The target was isoform 6 of RNA-binding protein 26.

Target sequence: MVSKMIIENFEALKSWLSKTLEPICDADPSALAKYVLALVKKDKSEKELKALCIDQLDVFLQKETQIFVEKLFDAVNTKSYLPPPEQPSSGSLKVEFFPHQEKDIKKEEVTICVNTLQVI

Starting nanobody, numbered sequentially along the chain: QVQLQQSGGGLVQAGGSLRLSCAASGRTSSIKATGWFRQAPGKEREFVGGIFWIAGITTYADSVRGRFTISRDDAKATVYLQMNSLKPEDTAVYYCATLFNGYRIRREENADIWGQGTQVTVSS

In silico complex, binder last:
Amino acid sequence: MVSKMIIENFEALKSWLSKTLEPICDADPSALAKYVLALVKKDKSEKELKALCIDQLDVFLQKETQIFVEKLFDAVNTKSYLPPPEQPSSGSLKVEFFPHQEKDIKKEEVTICVNTLQVI
Amino acid sequence: QVQLQQSGGGLVQAGGSLRLSCAASGRTSSIKATGWFRQAPGKEREFVGGIFWIAGITTYADSVRGRFTISRDDAKATVYLQMNSLKPEDTAVYYCATLFNGYRIRREENADIWGQGTQVTVSS
């Protein structure tokens, strides 16, 4: 059994994917983000998932593919796709973006988590 | 090695619908995406919409979003552009174009093979 990626919040990752993909491809960012999520959810090792992503995303990203895939796996492994971990009980309750939570969430244009949101 | 044959088109009243076809032949396995472009008289050619071979992901120009739909029939190697709620400003020659890599499908200079063009005229 090889190591597997752990994704704590699919909606947060989807939002991160949409923003990251938009400047580097012409496909609809939301649709492509859903596709990438489907790829990384497969029951395969991290090494296999990275290879799969490189192979499958080449048609959309071409020379941007490898850089994007490395960025994606780094974001997942370091959890940098998640919003800053604020205390749920403090004054700002932008809390859980975990997919199991219902969707009362997503005002992306608003929840620009302050200065963490960036598109690079 | 890849050829595109367009069909469909014609004259239709505003509010009407037309369906354009773009049939590929030859080494169709090298096709990764198909885009639709249009050129009205006196204007530059502009992107209309496109579809990627993988996952059937589509993208559309804002001026046609919600009115035009692109689909694909893999068995016939054919891509369709269904145009609904047509307006006089949709009048143009429509071209399909295939890309062997899909990168920047909205940029006409990235297209590898072009169809011959089909006139669509929408009367008021």

All structures and effects on binding described here were predicted by computation, not measured.

## Candidate 1: I57L+R104S

I57L+R104S was predicted to destabilize the complex strongly relative to the starting design, which remained the reference. Binder Ile57 in CDR2 had rested against target Ala31, Leu32, Tyr35 and Phe60, a largely hydrophobic helical surface. Binder Arg104 in CDR3 had engaged a target loop, hydrogen bonding to the Pro23 backbone, contacting Ile24 and forming a salt bridge with Asp26. The candidate could not be placed reliably. Serine lacks arginine's reach and charge, but either substitution could have been responsible.

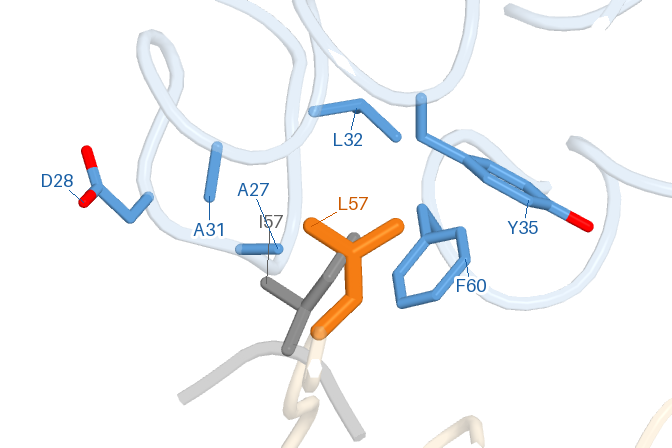
I57L near target Ala31, Leu32, Tyr35 and Phe60, with the old side chain gray, the new one orange and target residues blue. These views use one predicted model apiece and draw its polar contacts as dashes; the description keeps to bonds found in a majority of the models.

## Candidate 2: T59Y+N101K

Predicted affinity rose with T59Y+N101K, and both substitutions were carried forward. In CDR2, Thr59 had hydrogen bonded to the backbone of target Asp26 and touched Ala27, whereas Tyr59 lay against both residues. In CDR3, Lys101 replaced Asn101's packing against target Gln62 with a backbone hydrogen bond. Binder Phe52 also gained contact with target Asp26 and Val59, and binder Ile57 with target Ala27. Broader packing may have helped, although neither substitution could be credited alone.

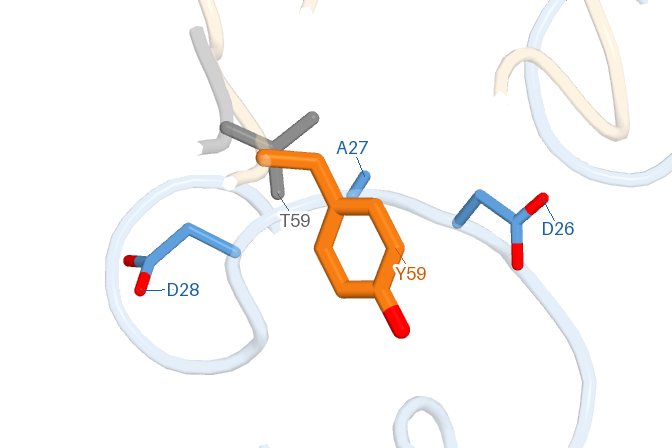
T59Y beside target Asp26, Ala27 and Asp28.

## Candidate 3: Y59V

Y59V was computed to be highly unfavorable and was not retained. Valine still reached target Asp26 but no longer Ala27. Binder Phe52 also lost target Asp26 and Val59, and binder Ile54 lost target Tyr35. The small branched side chain probably could not cover the target loop or support neighboring contacts as the aromatic ring had.

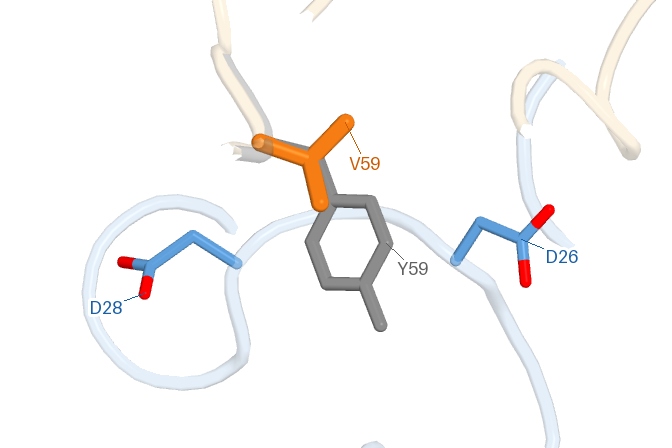
Y59V near target Asp26 and Asp28, with the old binder superimposed on the new pose.

## Candidate 4: I54G+Y103M

With I54G+Y103M, predicted affinity fell sharply, and the reference was kept. Binder Ile54 in CDR2 had contacted target Tyr35, Val59 and Phe60. Binder Tyr103 in CDR3 had shared a backbone-to-backbone hydrogen bond with target Val59 and lain along Phe60, Leu61 and Gln62. No dependable bound structure emerged, and the effect of removing one side chain could not be separated from that of replacing the other.

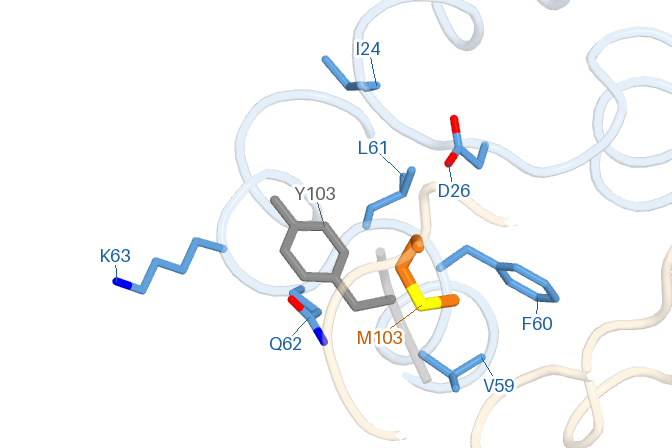
Y103M beside target Val59, Phe60, Leu61 and Gln62.

## Candidate 5: I57K

I57K was predicted to destabilize the complex severely and was dropped. Binder Ile57 had sat among target Ala27, Ala31, Leu32, Tyr35 and Phe60, and with lysine there the binding mode became uncertain. The likely cost was placing a charge against a mostly nonpolar patch suited to a compact hydrocarbon side chain.

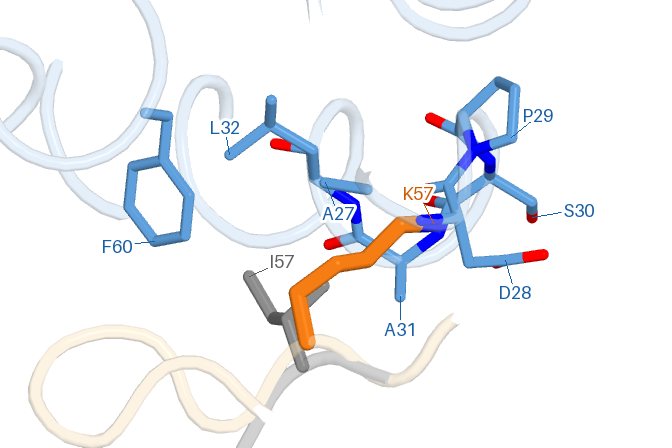
I57K overlaid on the earlier pose, near target Ala27, Ala31, Leu32 and Phe60.

## Candidate 6: T58K

T58K left predicted affinity essentially unchanged, so the reference kept Thr58. Both versions of this CDR2 residue formed a backbone-to-backbone hydrogen bond with target Asp28. That bond needs no side-chain atoms, which may explain why a longer, positively charged residue was tolerated.

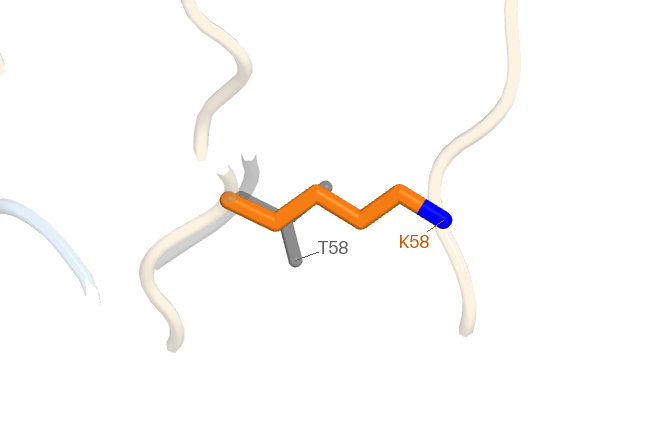
T58K with the old binder superimposed on the new pose and no target residue close enough to draw.

## Candidate 7: G102F

G102F caused a large fall in predicted affinity and was not adopted. Binder Gly102 in CDR3 had only grazed target Val59, and the phenylalanine variant had no well-defined position on the target. The ring may have been too bulky, or the loop may have needed backbone angles that glycine adopts most readily.

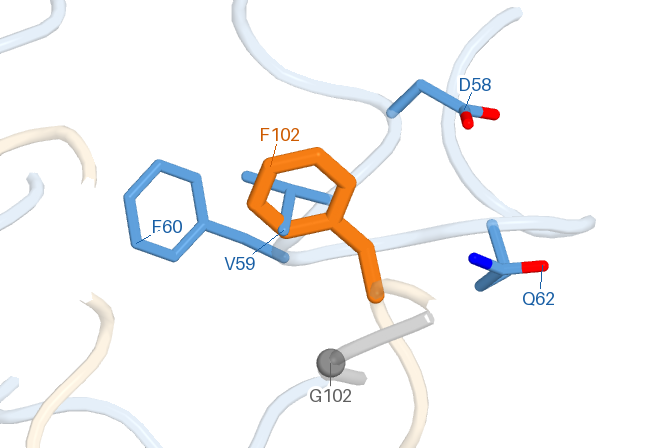
G102F overlaid on the earlier pose, near target Asp58, Val59, Phe60 and Gln62.

## Candidate 8: Y59I

Y59I was computed to be very unfavorable, and Tyr59 stayed in the reference. Whereas tyrosine had covered target Asp26 and Ala27, isoleucine merely brushed target Val59 and Phe60 as the binder shifted. Binder Arg65 gained a salt bridge with target Asp26, but binder Asp62 brought a like charge near the same residue. Binder Lys32 lost target Val59, and binder Phe52 lost target Asp26 and Ala27. As with valine, hydrophobicity alone seemed insufficient to replace tyrosine.

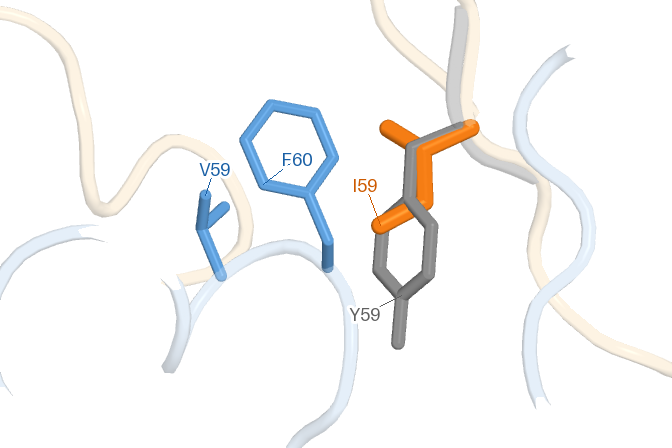
Y59I near target Val59 and Phe60, with the old binder superimposed on the new pose.

## Candidate 9: G102V+Y103D

G102V+Y103D was predicted to destabilize the complex greatly, and neither substitution was kept. In a shifted arrangement, binder Val102 pressed against target Asp58, Val59 and Gln62. Binder Asp103 only skimmed target Gln62, without tyrosine's packing or its backbone bond to Val59. Binder Arg104 lost its hydrogen bond to target Pro23 and its contact with Cys25, while binder Phe52 lost target Asp26. The new valine contacts apparently did not compensate for this wider disruption.

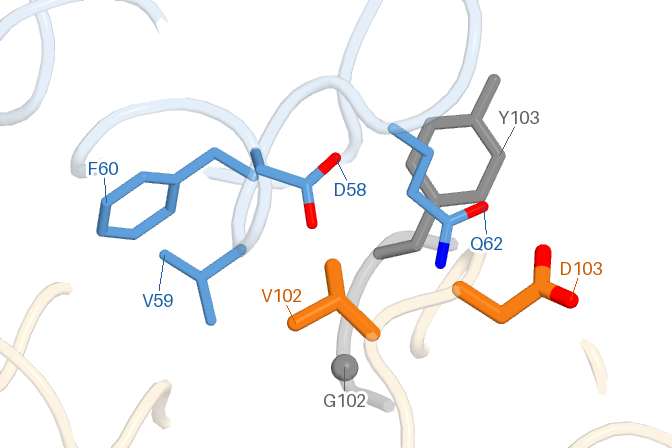
G102V+Y103D near target Asp58, Val59, Phe60 and Gln62, with the old binder superimposed on the new pose.

## Candidate 10: I54T

I54T was computed to be favorable and entered the reference. Isoleucine had contacted target Tyr35, Val59 and Phe60, and threonine kept the contacts with Val59 and Phe60. Threonine is similarly branched but smaller and more polar. It made no new hydrogen bond to the target, so the contacts did not explain the gain.

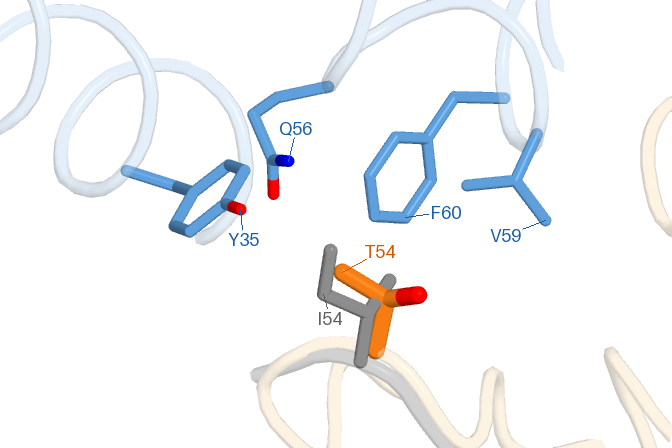
I54T beside target Tyr35, Gln56, Val59 and Phe60.

## Candidate 11: Y103G

Y103G was predicted to stabilize the complex, giving a new reference. Removing the ring ended its packing against target Leu61 and Gln62, but the backbone-to-backbone hydrogen bond with target Val59 persisted. The main chain therefore seemed to matter more than the side chain here, and glycine may have let CDR3 settle with less strain.

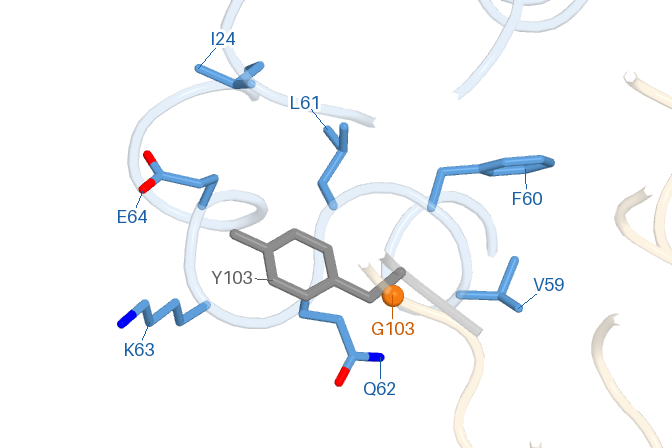
Y103G beside target Val59, Phe60, Leu61 and Gln62.

## Candidate 12: R104Q

Predicted affinity fell with R104Q, so Arg104 was retained. Arginine had hydrogen bonded to the target Pro23 backbone, stretched along Ile24, Cys25 and Asp26, and formed a salt bridge with Asp26. Glutamine made only marginal contact with Asp26, and binder Thr54 lost a contact it had made with target Tyr35 in the reference. A shorter, neutral side chain appeared less suited to this acidic loop.

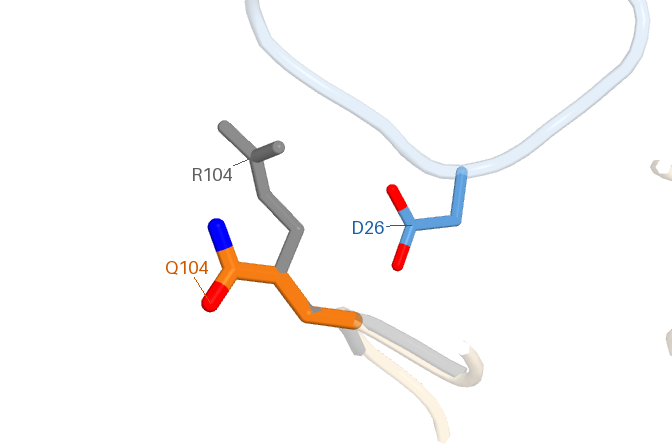
R104Q near target Asp26, with the old binder superimposed on the new pose.

## Candidate 13: F52I

F52I was computed to be strongly unfavorable and was discarded. Binder Phe52 in CDR2 had spanned two parts of the target, Asp26 and Ala27 in the loop and Val59 and Phe60 in a helix. The isoleucine variant yielded no trustworthy complex, suggesting that bridging these surfaces depended on the broad, flat ring.

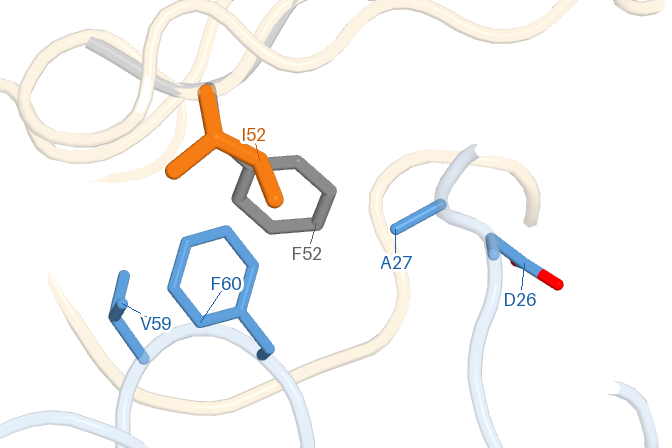
F52I overlaid on the earlier pose, near target Asp26, Ala27, Val59 and Phe60.

## Candidate 14: I105H

I105H lowered predicted affinity steeply, leaving the reference unchanged. This CDR3 position kept its backbone hydrogen bond to target Asp26. However, binder Lys101 lost its backbone hydrogen bond to target Gln62, and binder Arg104 no longer lay against target Ile24. The polar ring may have acted indirectly, by disturbing the surrounding loop.

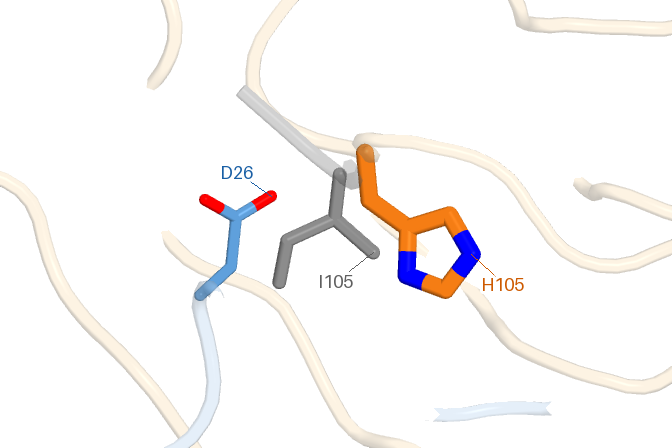
I105H beside target Asp26.

## Candidate 15: I105Y

I105Y was predicted to destabilize the complex markedly and was not carried forward. Tyrosine leaned against target Asp26 but lacked the backbone hydrogen bond that isoleucine had made there. Binder Arg104 also lost its bond to the target Pro23 backbone. Together with the histidine result, this suggested that a ring at position 105 interfered with placement of the adjacent arginine.

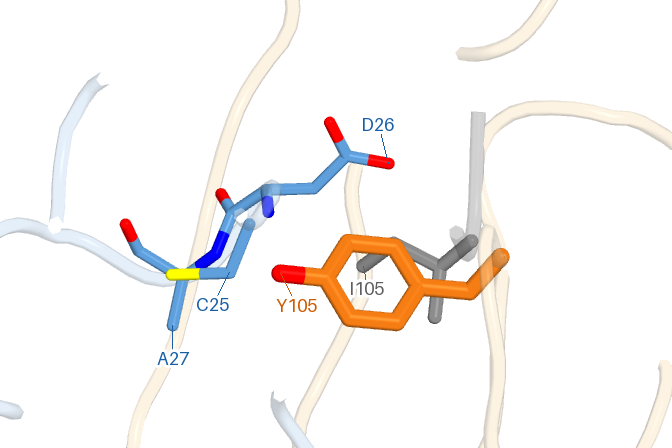
I105Y beside target Cys25, Asp26 and Ala27.

## Candidate 16: T54I

The reversion T54I was computed to be roughly neutral, and Thr54 remained. In this reference, threonine rested on target Tyr35 and Phe60, whereas isoleucine made only glancing contact with those residues and Val59. Threonine's earlier advantage was thus not evident alongside binder Gly103, and may have depended on the rest of the sequence.

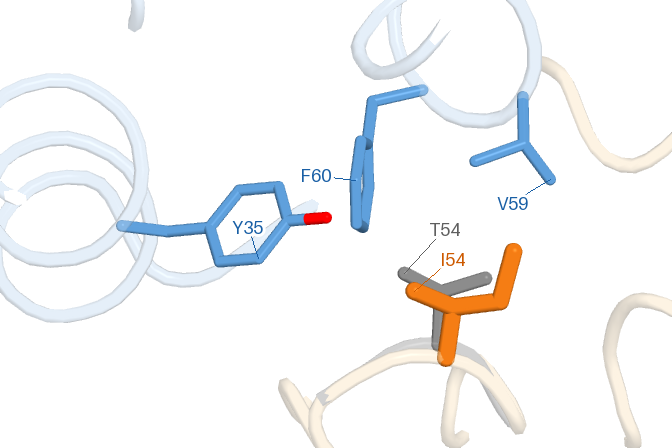
T54I beside target Tyr35, Val59 and Phe60.

## Candidate 17: K32S+I57Y

Predicted affinity fell far below the reference with K32S+I57Y, and the pair was dropped. Binder Lys32 in CDR1 had contacted target Val59, while binder Ile57 had occupied the patch around target Leu32, Tyr35 and Phe60. The candidate's placement was unresolved. Tyrosine may have crowded that patch, but shortening Lys32 could also have contributed.

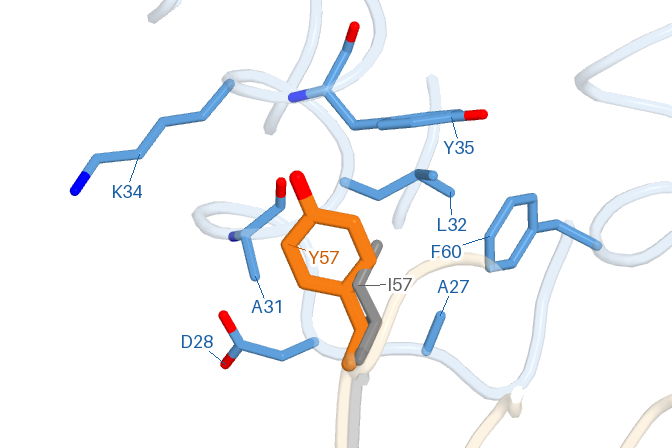
I57Y overlaid on the earlier pose, near target Ala31, Leu32, Tyr35 and Phe60.

## Candidate 18: T58D+R104H

T58D+R104H was computed to be highly unfavorable, and the reference stood. Binder Thr58 had bonded to the target Asp28 backbone, and binder Arg104 had engaged target Pro23 through Asp26. No reliable arrangement was found for the candidate. Adding a negative charge near this acidic loop and replacing arginine with shorter, mostly neutral histidine were both plausible causes, but they could not be separated.

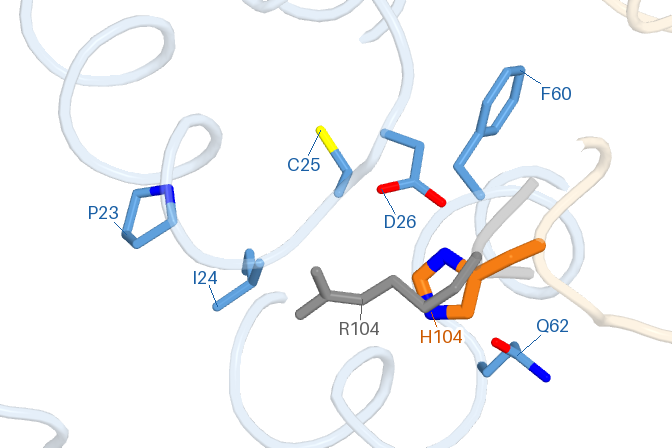
R104H beside target Pro23, Ile24, Cys25 and Asp26.

## Final design and target preferences

The best design overall was candidate 11, which carried I54T+T59Y+N101K+Y103G. Its predicted affinity was far higher than that of the starting nanobody, and its interface was modelled with confidence.

Final sequence: QVQLQQSGGGLVQAGGSLRLSCAASGRTSSIKATGWFRQAPGKEREFVGGIFWTAGITYYADSVRGRFTISRDDAKATVYLQMNSLKPEDTAVYYCATLFKGGRIRREENADIWGQGTQVTVSS

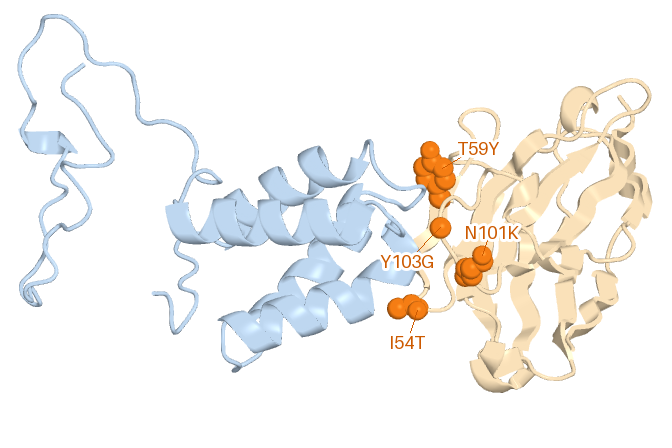
The whole final complex, with the target pale blue, the binder pale orange and side chains that differ from the start as orange spheres.

In CDR2, the predictions favored aromatic and hydrophobic side chains of particular shapes. Binder Phe52 bridged the target loop and the Val59–Phe60 surface, binder Ile57 fitted the nonpolar patch around target Leu32 and Tyr35, and binder Tyr59 covered target Asp26 and Ala27. Branched aliphatic replacements for either ring were disfavored, as was lysine at 57. Position 54 accepted threonine or isoleucine, and position 58, which bonded through its backbone, accepted threonine or lysine.

In CDR3, the predictions favored a long, positively charged arginine at 104 to pair with target Asp26, flanked by backbone hydrogen bonds from binder Lys101 to target Gln62, Gly103 to target Val59, and Ile105 and Arg106 to target Asp26. Glycine was preferred at 102 and 103, and isoleucine at 105. The computed outcomes argued against bulk at 102, loss of the arginine at 104 and rings at 105, and showed that a residue with little side-chain contact was not necessarily free to change.